# An antibody Fv against a bacterial DUF4280 protein

The surface covered by this antibody Fv, on a bacterial DUF4280 domain-containing protein, consisted almost entirely of loops. A charged stretch of aspartate and lysines lay beside a hydrophobic patch of leucine, valine, proline and phenylalanine, with another loop along the far edge. All structures and binding effects described here were computational predictions, and nothing was measured experimentally.

Target sequence: MKPLLIQGTMLKCSFGSAPAPLMVLPDKKVNSMLPVAVSADHVPFLNILPFGMCSNPANPMVMAATAAAMGALTPVPCIPCTAEAWSGACGKVKVKGKPALNLDARLNCLYGGSIQAAAPMQPTVLL

Starting Fv: VH: QVQLVESGAEVKKPGSSVKVSCKASGGSIDDDFVSWVRQAPGQGPEWMGGIVPNSDVTKYAPKFQGRVTITADDFAGTVYMELSSLRSEDTAMYYCAKTEGIDLRYGMDVWGKGTTVTVSS VL: QSVLTQPPSVSAAPGQKVTISCSGSSSNIGFDKVSWYQQLPGTAPKLLIYDNNKRPSGIPDRFSGSKSGTSATLGITGLQTGDEADYYCGTLQLLDGLEFVFGGGTKLTVL

The two are predicted to dock like this:
Amino acid sequence: MKPLLIQGTMLKCSFGSAPAPLMVLPDKKVNSMLPVAVSADHVPFLNILPFGMCSNPANPMVMAATAAAMGALTPVPCIPCTAEAWSGACGKVKVKGKPALNLDARLNCLYGGSIQAAAPMQPTVLL
Amino acid sequence: QVQLVESGAEVKKPGSSVKVSCKASGGSIDDDFVSWVRQAPGQGPEWMGGIVPNSDVTKYAPKFQGRVTITADDFAGTVYMELSSLRSEDTAMYYCAKTEGIDLRYGMDVWGKGTTVTVSS
Amino acid sequence: QSVLTQPPSVSAAPGQKVTISCSGSSSNIGFDKVSWYQQLPGTAPKLLIYDNNKRPSGIPDRFSGSKSGTSATLGITGLQTGDEADYYCGTLQLLDGLEFVFGGGTKLTVL
């Protein structure tokens, strides 16, 4: 079984300039310091934080900034446009009735980015 | 099935604070995004912010950042909104409203009847 | 000066169709999903449409929603005198964090 994603797991976006931590909202009724992420943990700015700057030329804001810069590709601040739930979640493990996330989980941004857990050698694991 | 009831109407002086409560009945709001929305006379609604009670995660509209504090009671199914440094333009109807779940994109499907806050000297 | 622009008023006779527009930008309607609210005189707003075009239970199918680009539209067919109300669009604005914004509102008069 692959490792589950938990609160604070570093995520990366294929067009993002920086990783960001996955936010799993705490549950006061469950005494857990590091709650496990589930497929529903995809809400912008609640679960999914900006990945620094977005460099996707297909992003309309990048297109506009690039046009204003006379064609020089110009990244813009990331807005994590994550309308749909995570895919590739582990169906065998559930938390609150929803599939838990593991390293295979994938999340799409409507601005064209692909979001996933950072490589298996995440800084928090190595420490 | 969930019903939301705000606390009673209040009359306040400029410069003071008001704290309005929103009590849920007929179901739980603990895992829902509970918003505060105000509406001045003759104006449209204005989202102030909200909270997910079971997690204490809050979000505030930039206009109200620094003046509004939204909190939740751990066990009573009650959410509070405190607005400080009151001015006459804060005179409005104040509503609590909730979304099913934490994703505001599904709309605010349950609203309280509202409560009036009047700020006058 | 609402972030979401709606016509201030619309009117039509009973039985007719009306549409109410809501104009936004790429940081709200162009990105995200639109909800619509009805406010009858002296009452709280009521959710009519969510997720651009879905109706909550109990909302008749003569209410419809659509979205194209940075604009959204509420449609009302078979207009009734009881539809006379204020109508508001709403959506997330994702510029510097999570914010919900309402349109300025449209007063519907049924003649």

Antibody residues carry the prefix H: (heavy chain) or L: (light chain), and target residues have none, so L25 is a target leucine. Numbering is sequential along each chain and follows no antibody scheme. Each mutant was compared with the parent, meaning the best design up to that point.

At the start, H:D30, H:D56 and H:D74 formed salt bridges with K28 and K29, while CDR-H3 and CDR-L3 shared the hydrophobic patch of L25 and V43 to L46. CDR-L1 reached C81 on the far edge.

## The light chain near C81 and F45

L:F31R, in CDR-L1, ranked higher than the starting design. The phenylalanine had rested against C81, whereas the arginine lay along both I79 and C81 and hydrogen-bonded to Y111. Arginine has a long aliphatic stem and a polar tip, which probably suited a site with nonpolar residues close by and a hydrogen-bond partner beyond them. Other contacts shifted too: H:D31 gained a salt bridge with K96, while H:F33 and L:L98 lost touch with L46. This mutant became the parent.

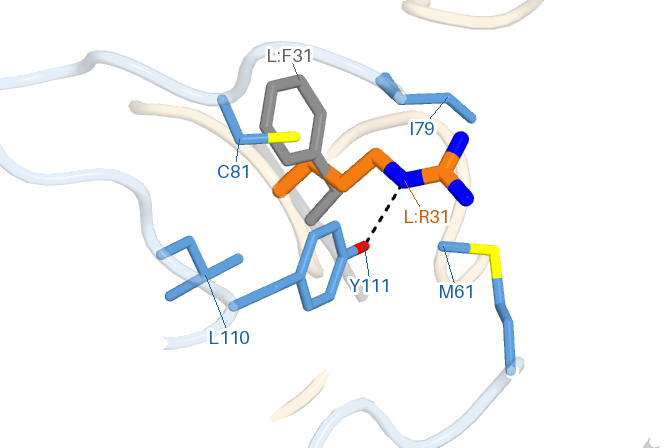
L:F31R with target residues I79, C81 and Y111, showing the old side chain in gray, the new one in orange and the target's residues in blue. Here and below, any dashes link polar atoms that lie close in one sampled model; the text follows the consensus of the predictions, so the two can differ.

L:S26T/L:G30M left the ranking about the same. These CDR-L1 positions only grazed Y111 and L110, respectively, both before and after mutation. Even the long methionine found no substantial contact, and the parent was kept.

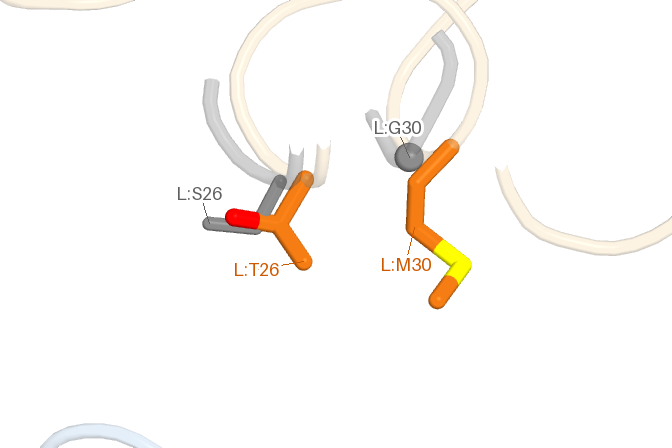
Close-up of L:S26T/L:G30M, with no target residue near enough to be drawn.

L:G97I, in CDR-L3, was predicted to destabilize the complex severely. The glycine had made only glancing contact with F45, and with isoleucine there the Fv could not be placed reliably on the target. A large hydrophobic side chain may have disturbed the loop, but there were no dependable contacts from which to judge. The mutation was dropped.

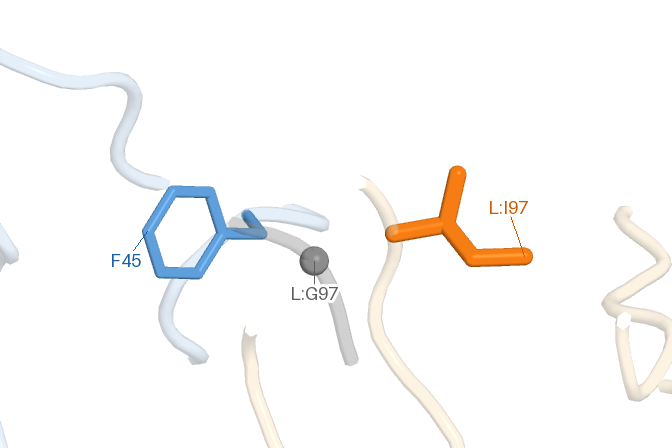
L:G97I beside target residue F45.

L:G30A was predicted to be harmless, though it brought no gain. Alanine skimmed L110 just as glycine and methionine had, suggesting that this position lay too far out on the rim for side-chain size to matter. The parent stayed as it was.

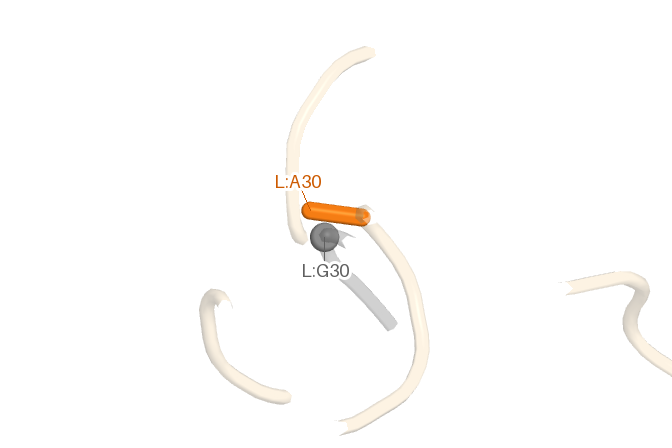
Close-up of L:G30A, where no target residue lies within drawing range.

With L:R31I, predicted affinity was lower. Isoleucine touched C81 and Y111, but gave up the contact with I79 and could not form the hydrogen bond to Y111. H:F33 and L:L98 regained L46, which did not make up the difference. Arginine had now outranked both an aromatic and an aliphatic residue here, so its reach and polar tip seemed to matter more than hydrophobicity alone. L:R31 was retained.

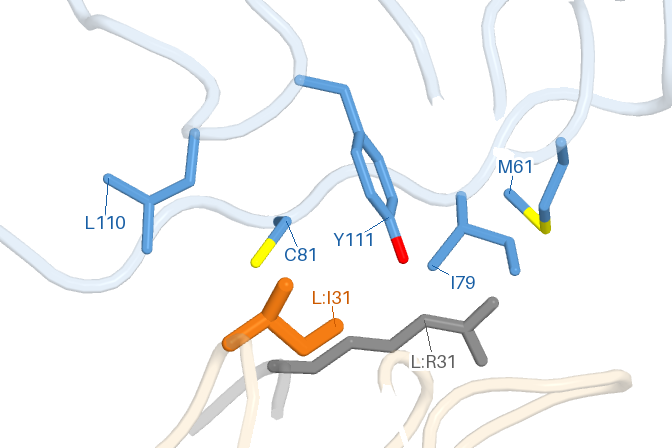
L:R31I among target residues I79, C81 and Y111.

## The heavy chain around L25

H:I102Y, in CDR-H3, was predicted to stabilize the complex. Isoleucine had sat against L25, V43 and L46. Tyrosine kept these contacts, extended to N47, and hydrogen-bonded to both D41 and N47. The likely advantage was that its ring could cover the hydrophobic patch while its hydroxyl reached the polar border. In the framework, H:F75 also came into contact with K28. The mutation joined L:F31R in the new parent.

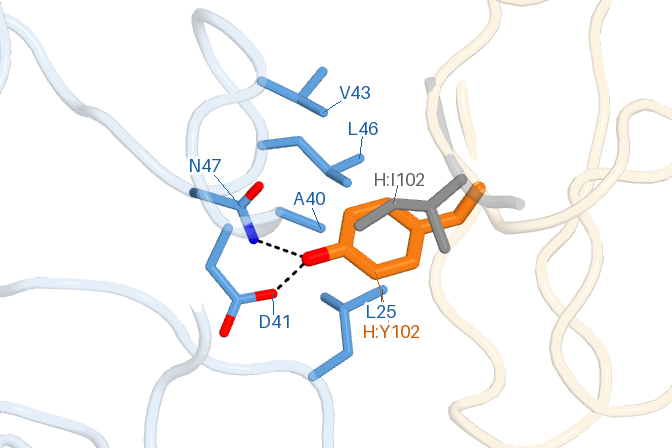
H:I102Y with target residues L25, D41, V43, L46 and N47.

H:Y102A/L:D96L ranked far lower. Alanine scarcely reached L25, V43 and L46, and the hydrogen bonds to D41 and N47 disappeared. In CDR-L3, L:96 only brushed F45 as either aspartate or leucine. Stripping the ring from the middle of the patch was the more plausible cause, although neither mutation was tested alone. Both were discarded.

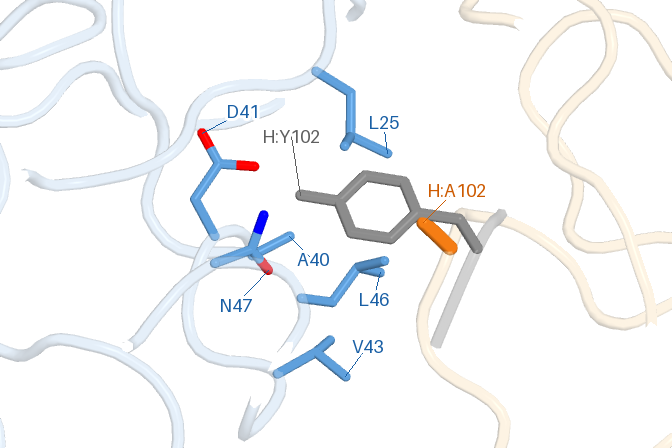
The H:Y102A site with target residues L25, D41, V43, L46 and N47.

Predicted affinity was also much lower for H:S55L, in CDR-H2. Serine had nestled against P26, while leucine leaned on L25 instead, and the neighboring H:N54 lost its side-chain hydrogen bond and packing with D27. The larger residue may have changed how the loop sat against the target backbone, so a new hydrophobic contact came at the expense of the surrounding fit. Serine was kept.

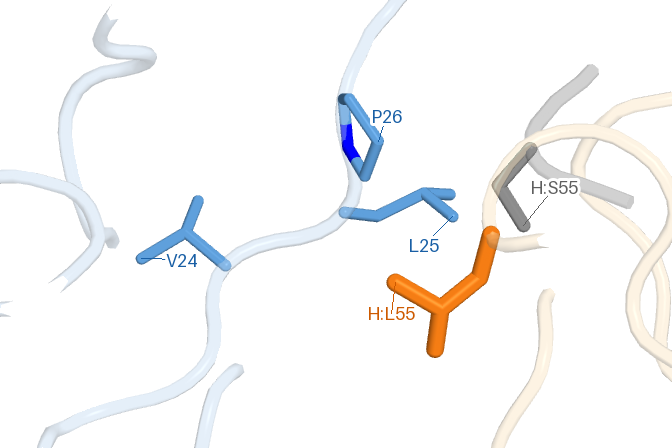
H:S55L next to target residues V24, L25 and P26.

## CDR-L3, CDR-H3 and their surroundings

L:S26T/L:L95F made no appreciable difference to the ranking. Threonine again only grazed Y111, and phenylalanine at L:95 stayed at the fringe of F45 and I79, as leucine had. An aromatic ring apparently had little to offer from a position that did not engage the patch. Neither mutation was carried forward.

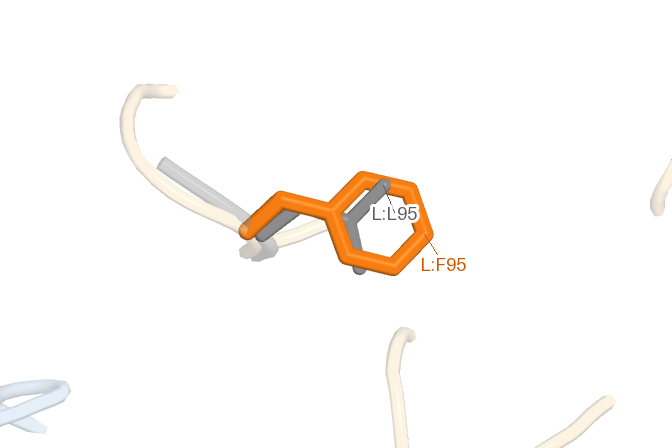
Close-up of L:S26T/L:L95F at the L:95 site, with no target residue close enough to appear.

H:R105Q/L:G97T was predicted to be helpful. In CDR-H3, the arginine had hydrogen-bonded to H42 and to the backbones of H42 and T82. The shorter, neutral glutamine kept the contact with A83 and bonded to that residue's backbone instead. Nearby, H:D103 took up a hydrogen bond to H42, H:Y102 traded N47 for A40, and L:L98 settled against V43, while H:F75 left K28.

Threonine at L:97 merely brushed F45, but its acceptance showed that glycine was not essential there. Being smaller and more polar than isoleucine, it may have been easier to accommodate. The gain could not be assigned to either mutation alone, and both entered the parent.

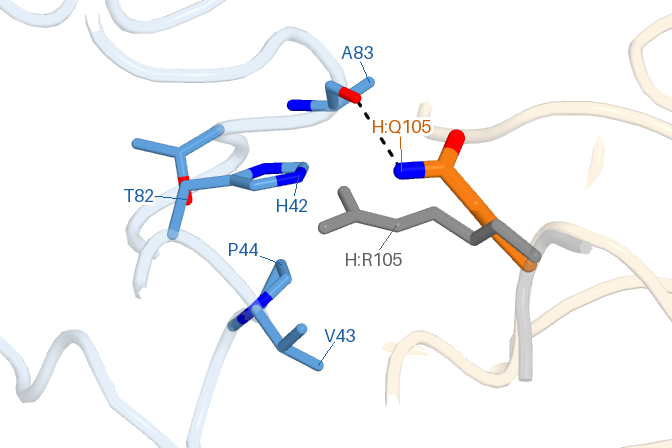
The H:R105Q site with target residues H42, T82 and A83.

H:D103W/L:L94Y was predicted to be very harmful. Aspartate had touched V43 and hydrogen-bonded to H42, whereas tryptophan spread across V38, A40, V43, K96 and K98 and bonded to D41. Tyrosine at L:94 kept the leucine's contacts with P44 and F45 and added I79 and C81. Elsewhere, however, H:K59 lost L46, H:D74 lost its packing against K28, and H:Y102 lost A40. The larger rings may have shifted the Fv out of its earlier fit, although the contacts did not clearly account for so large a fall. The pair was rejected.

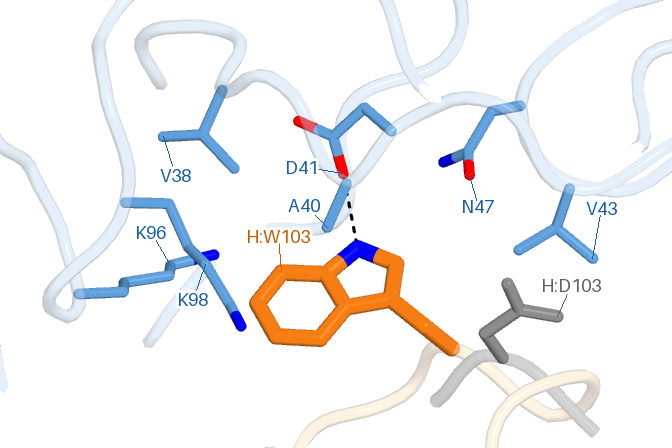
The H:D103W site with target residues V38, A40, D41, V43, K96 and K98.

L:L98T ranked far below the parent. Leucine had lain against V43, but threonine touched F45 instead, and H:Q105 lost its packing against A83. A shorter, more polar side chain probably filled this hydrophobic part of the interface less well, with effects that spread to CDR-H3. The leucine stayed.

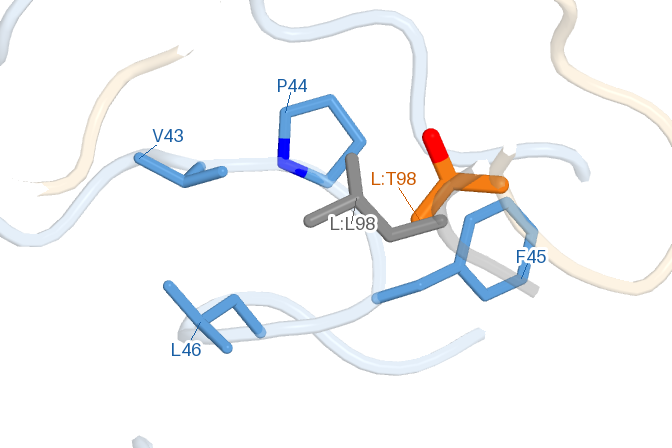
L:L98T facing target residues V43, P44, F45 and L46.

## The stretch from L25 to K28 and the adjoining patch

For H:N54I/L:D32G, predicted affinity was essentially unchanged. Isoleucine lost the asparagine's hydrogen bond to D27, yet still lay against that residue and kept the backbone-to-backbone hydrogen bond with K28. H:D31 also moved away from the like-charged D27, and H:Y102 swapped A40 for N47, so gains and losses may have balanced. L:32 had no consistent target contact in either form. The side-chain bond to D27 thus appeared dispensable, at least in this pairing, and the parent was retained.

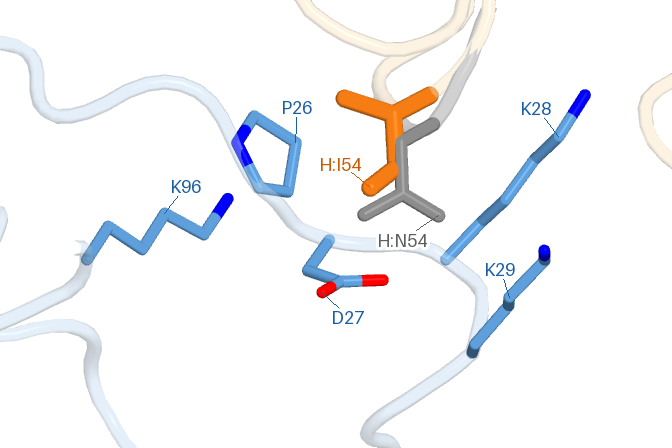
The H:N54I site with target residues D27, K28 and K29.

H:S55Y/L:L98Y was predicted to destabilize the complex greatly. Tyrosine at H:55 kept the serine's contacts with L25 and P26, reached D27 and hydrogen-bonded to K96, while tyrosine at L:98 added L46 to V43. Against these gains, H:V52 lost L25, H:N54 lost its packing with D27, and H:K59 lost its hydrogen bond to the F45 backbone. As with H:S55L, extra bulk seemed to unsettle CDR-H2, though L:L98Y may have contributed. Neither was kept.

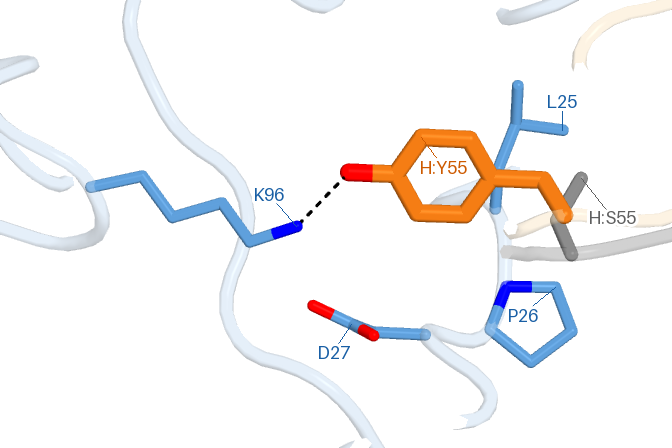
The H:S55Y site with target residues L25, P26, D27 and K96.

H:Y102I/L:L98I ranked much lower, and no trustworthy arrangement of the complex emerged. In the parent, the tyrosine had covered L25, A40 and L46 and hydrogen-bonded to D41, while the leucine met V43. Earlier designs had docked with isoleucine at H:102, so that reversion alone was an incomplete explanation. Altering both side chains over the same patch may have been too disruptive, but their effects could not be separated. The parent stood.

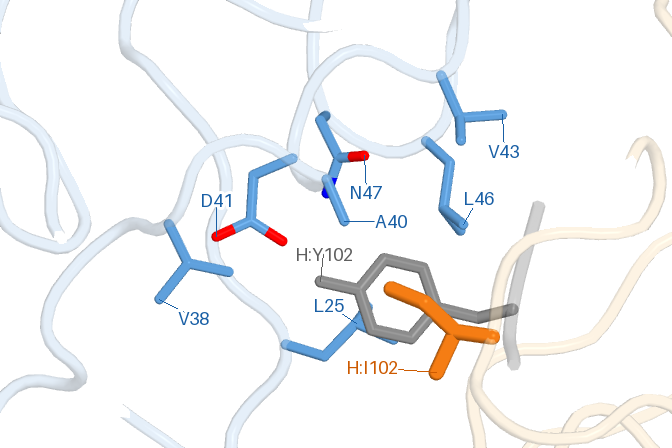
The H:Y102I site with target residues L25, A40, D41, V43 and L46.

## The interface as a whole

The best design carried H:I102Y/H:R105Q/L:F31R/L:G97T. It ranked far higher than the starting Fv, and its interface was predicted with confidence.

Final Fv: VH: QVQLVESGAEVKKPGSSVKVSCKASGGSIDDDFVSWVRQAPGQGPEWMGGIVPNSDVTKYAPKFQGRVTITADDFAGTVYMELSSLRSEDTAMYYCAKTEGYDLQYGMDVWGKGTTVTVSS VL: QSVLTQPPSVSAAPGQKVTISCSGSSSNIGRDKVSWYQQLPGTAPKLLIYDNNKRPSGIPDRFSGSKSGTSATLGITGLQTGDEADYYCGTLQLLDTLEFVFGGGTKLTVL

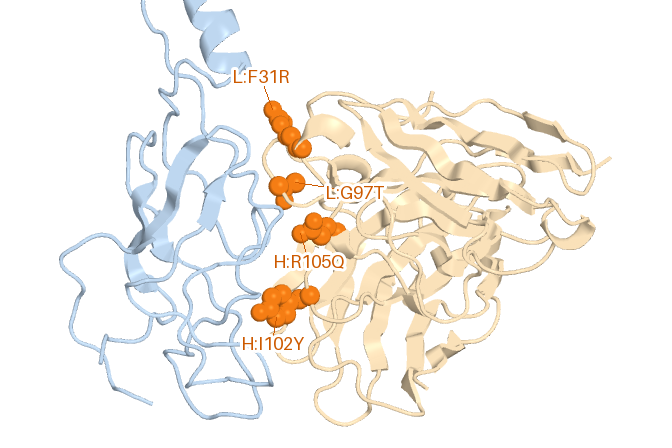
The final complex, with the target in pale blue, the binder in pale orange and the side chains that differ from the start as orange spheres.

Against this target, the predictions favored covering the hydrophobic patch with side chains that also satisfied its polar borders. The clearest preferences were tyrosine at H:102, spanning L25 and L46 and bonding to D41, and arginine at L:31, lying along I79 and C81 to reach Y111. Leucine at L:98 against V43 and a small serine at H:55 beside P26 were both worth preserving. Glutamine at H:105, bonding to the A83 backbone, and threonine at L:97 were favored as a pair.

Around this core, the final model paired H:D30, H:D31, H:D56 and H:D74 with the lysines K28, K29 and K96, and L:K33 with E84, although none of these antibody residues was mutated to test its importance. The substitutions tried at L:26, L:30 and L:95 offered nothing. The predictions argued against bulk at H:55, isoleucine at L:97, purely hydrophobic residues at L:31, loss of the ring at H:102, replacement of L:L98, and large aromatics at H:103 and L:94 together. Added contacts were favored only when the rest of the interface could still fit around them.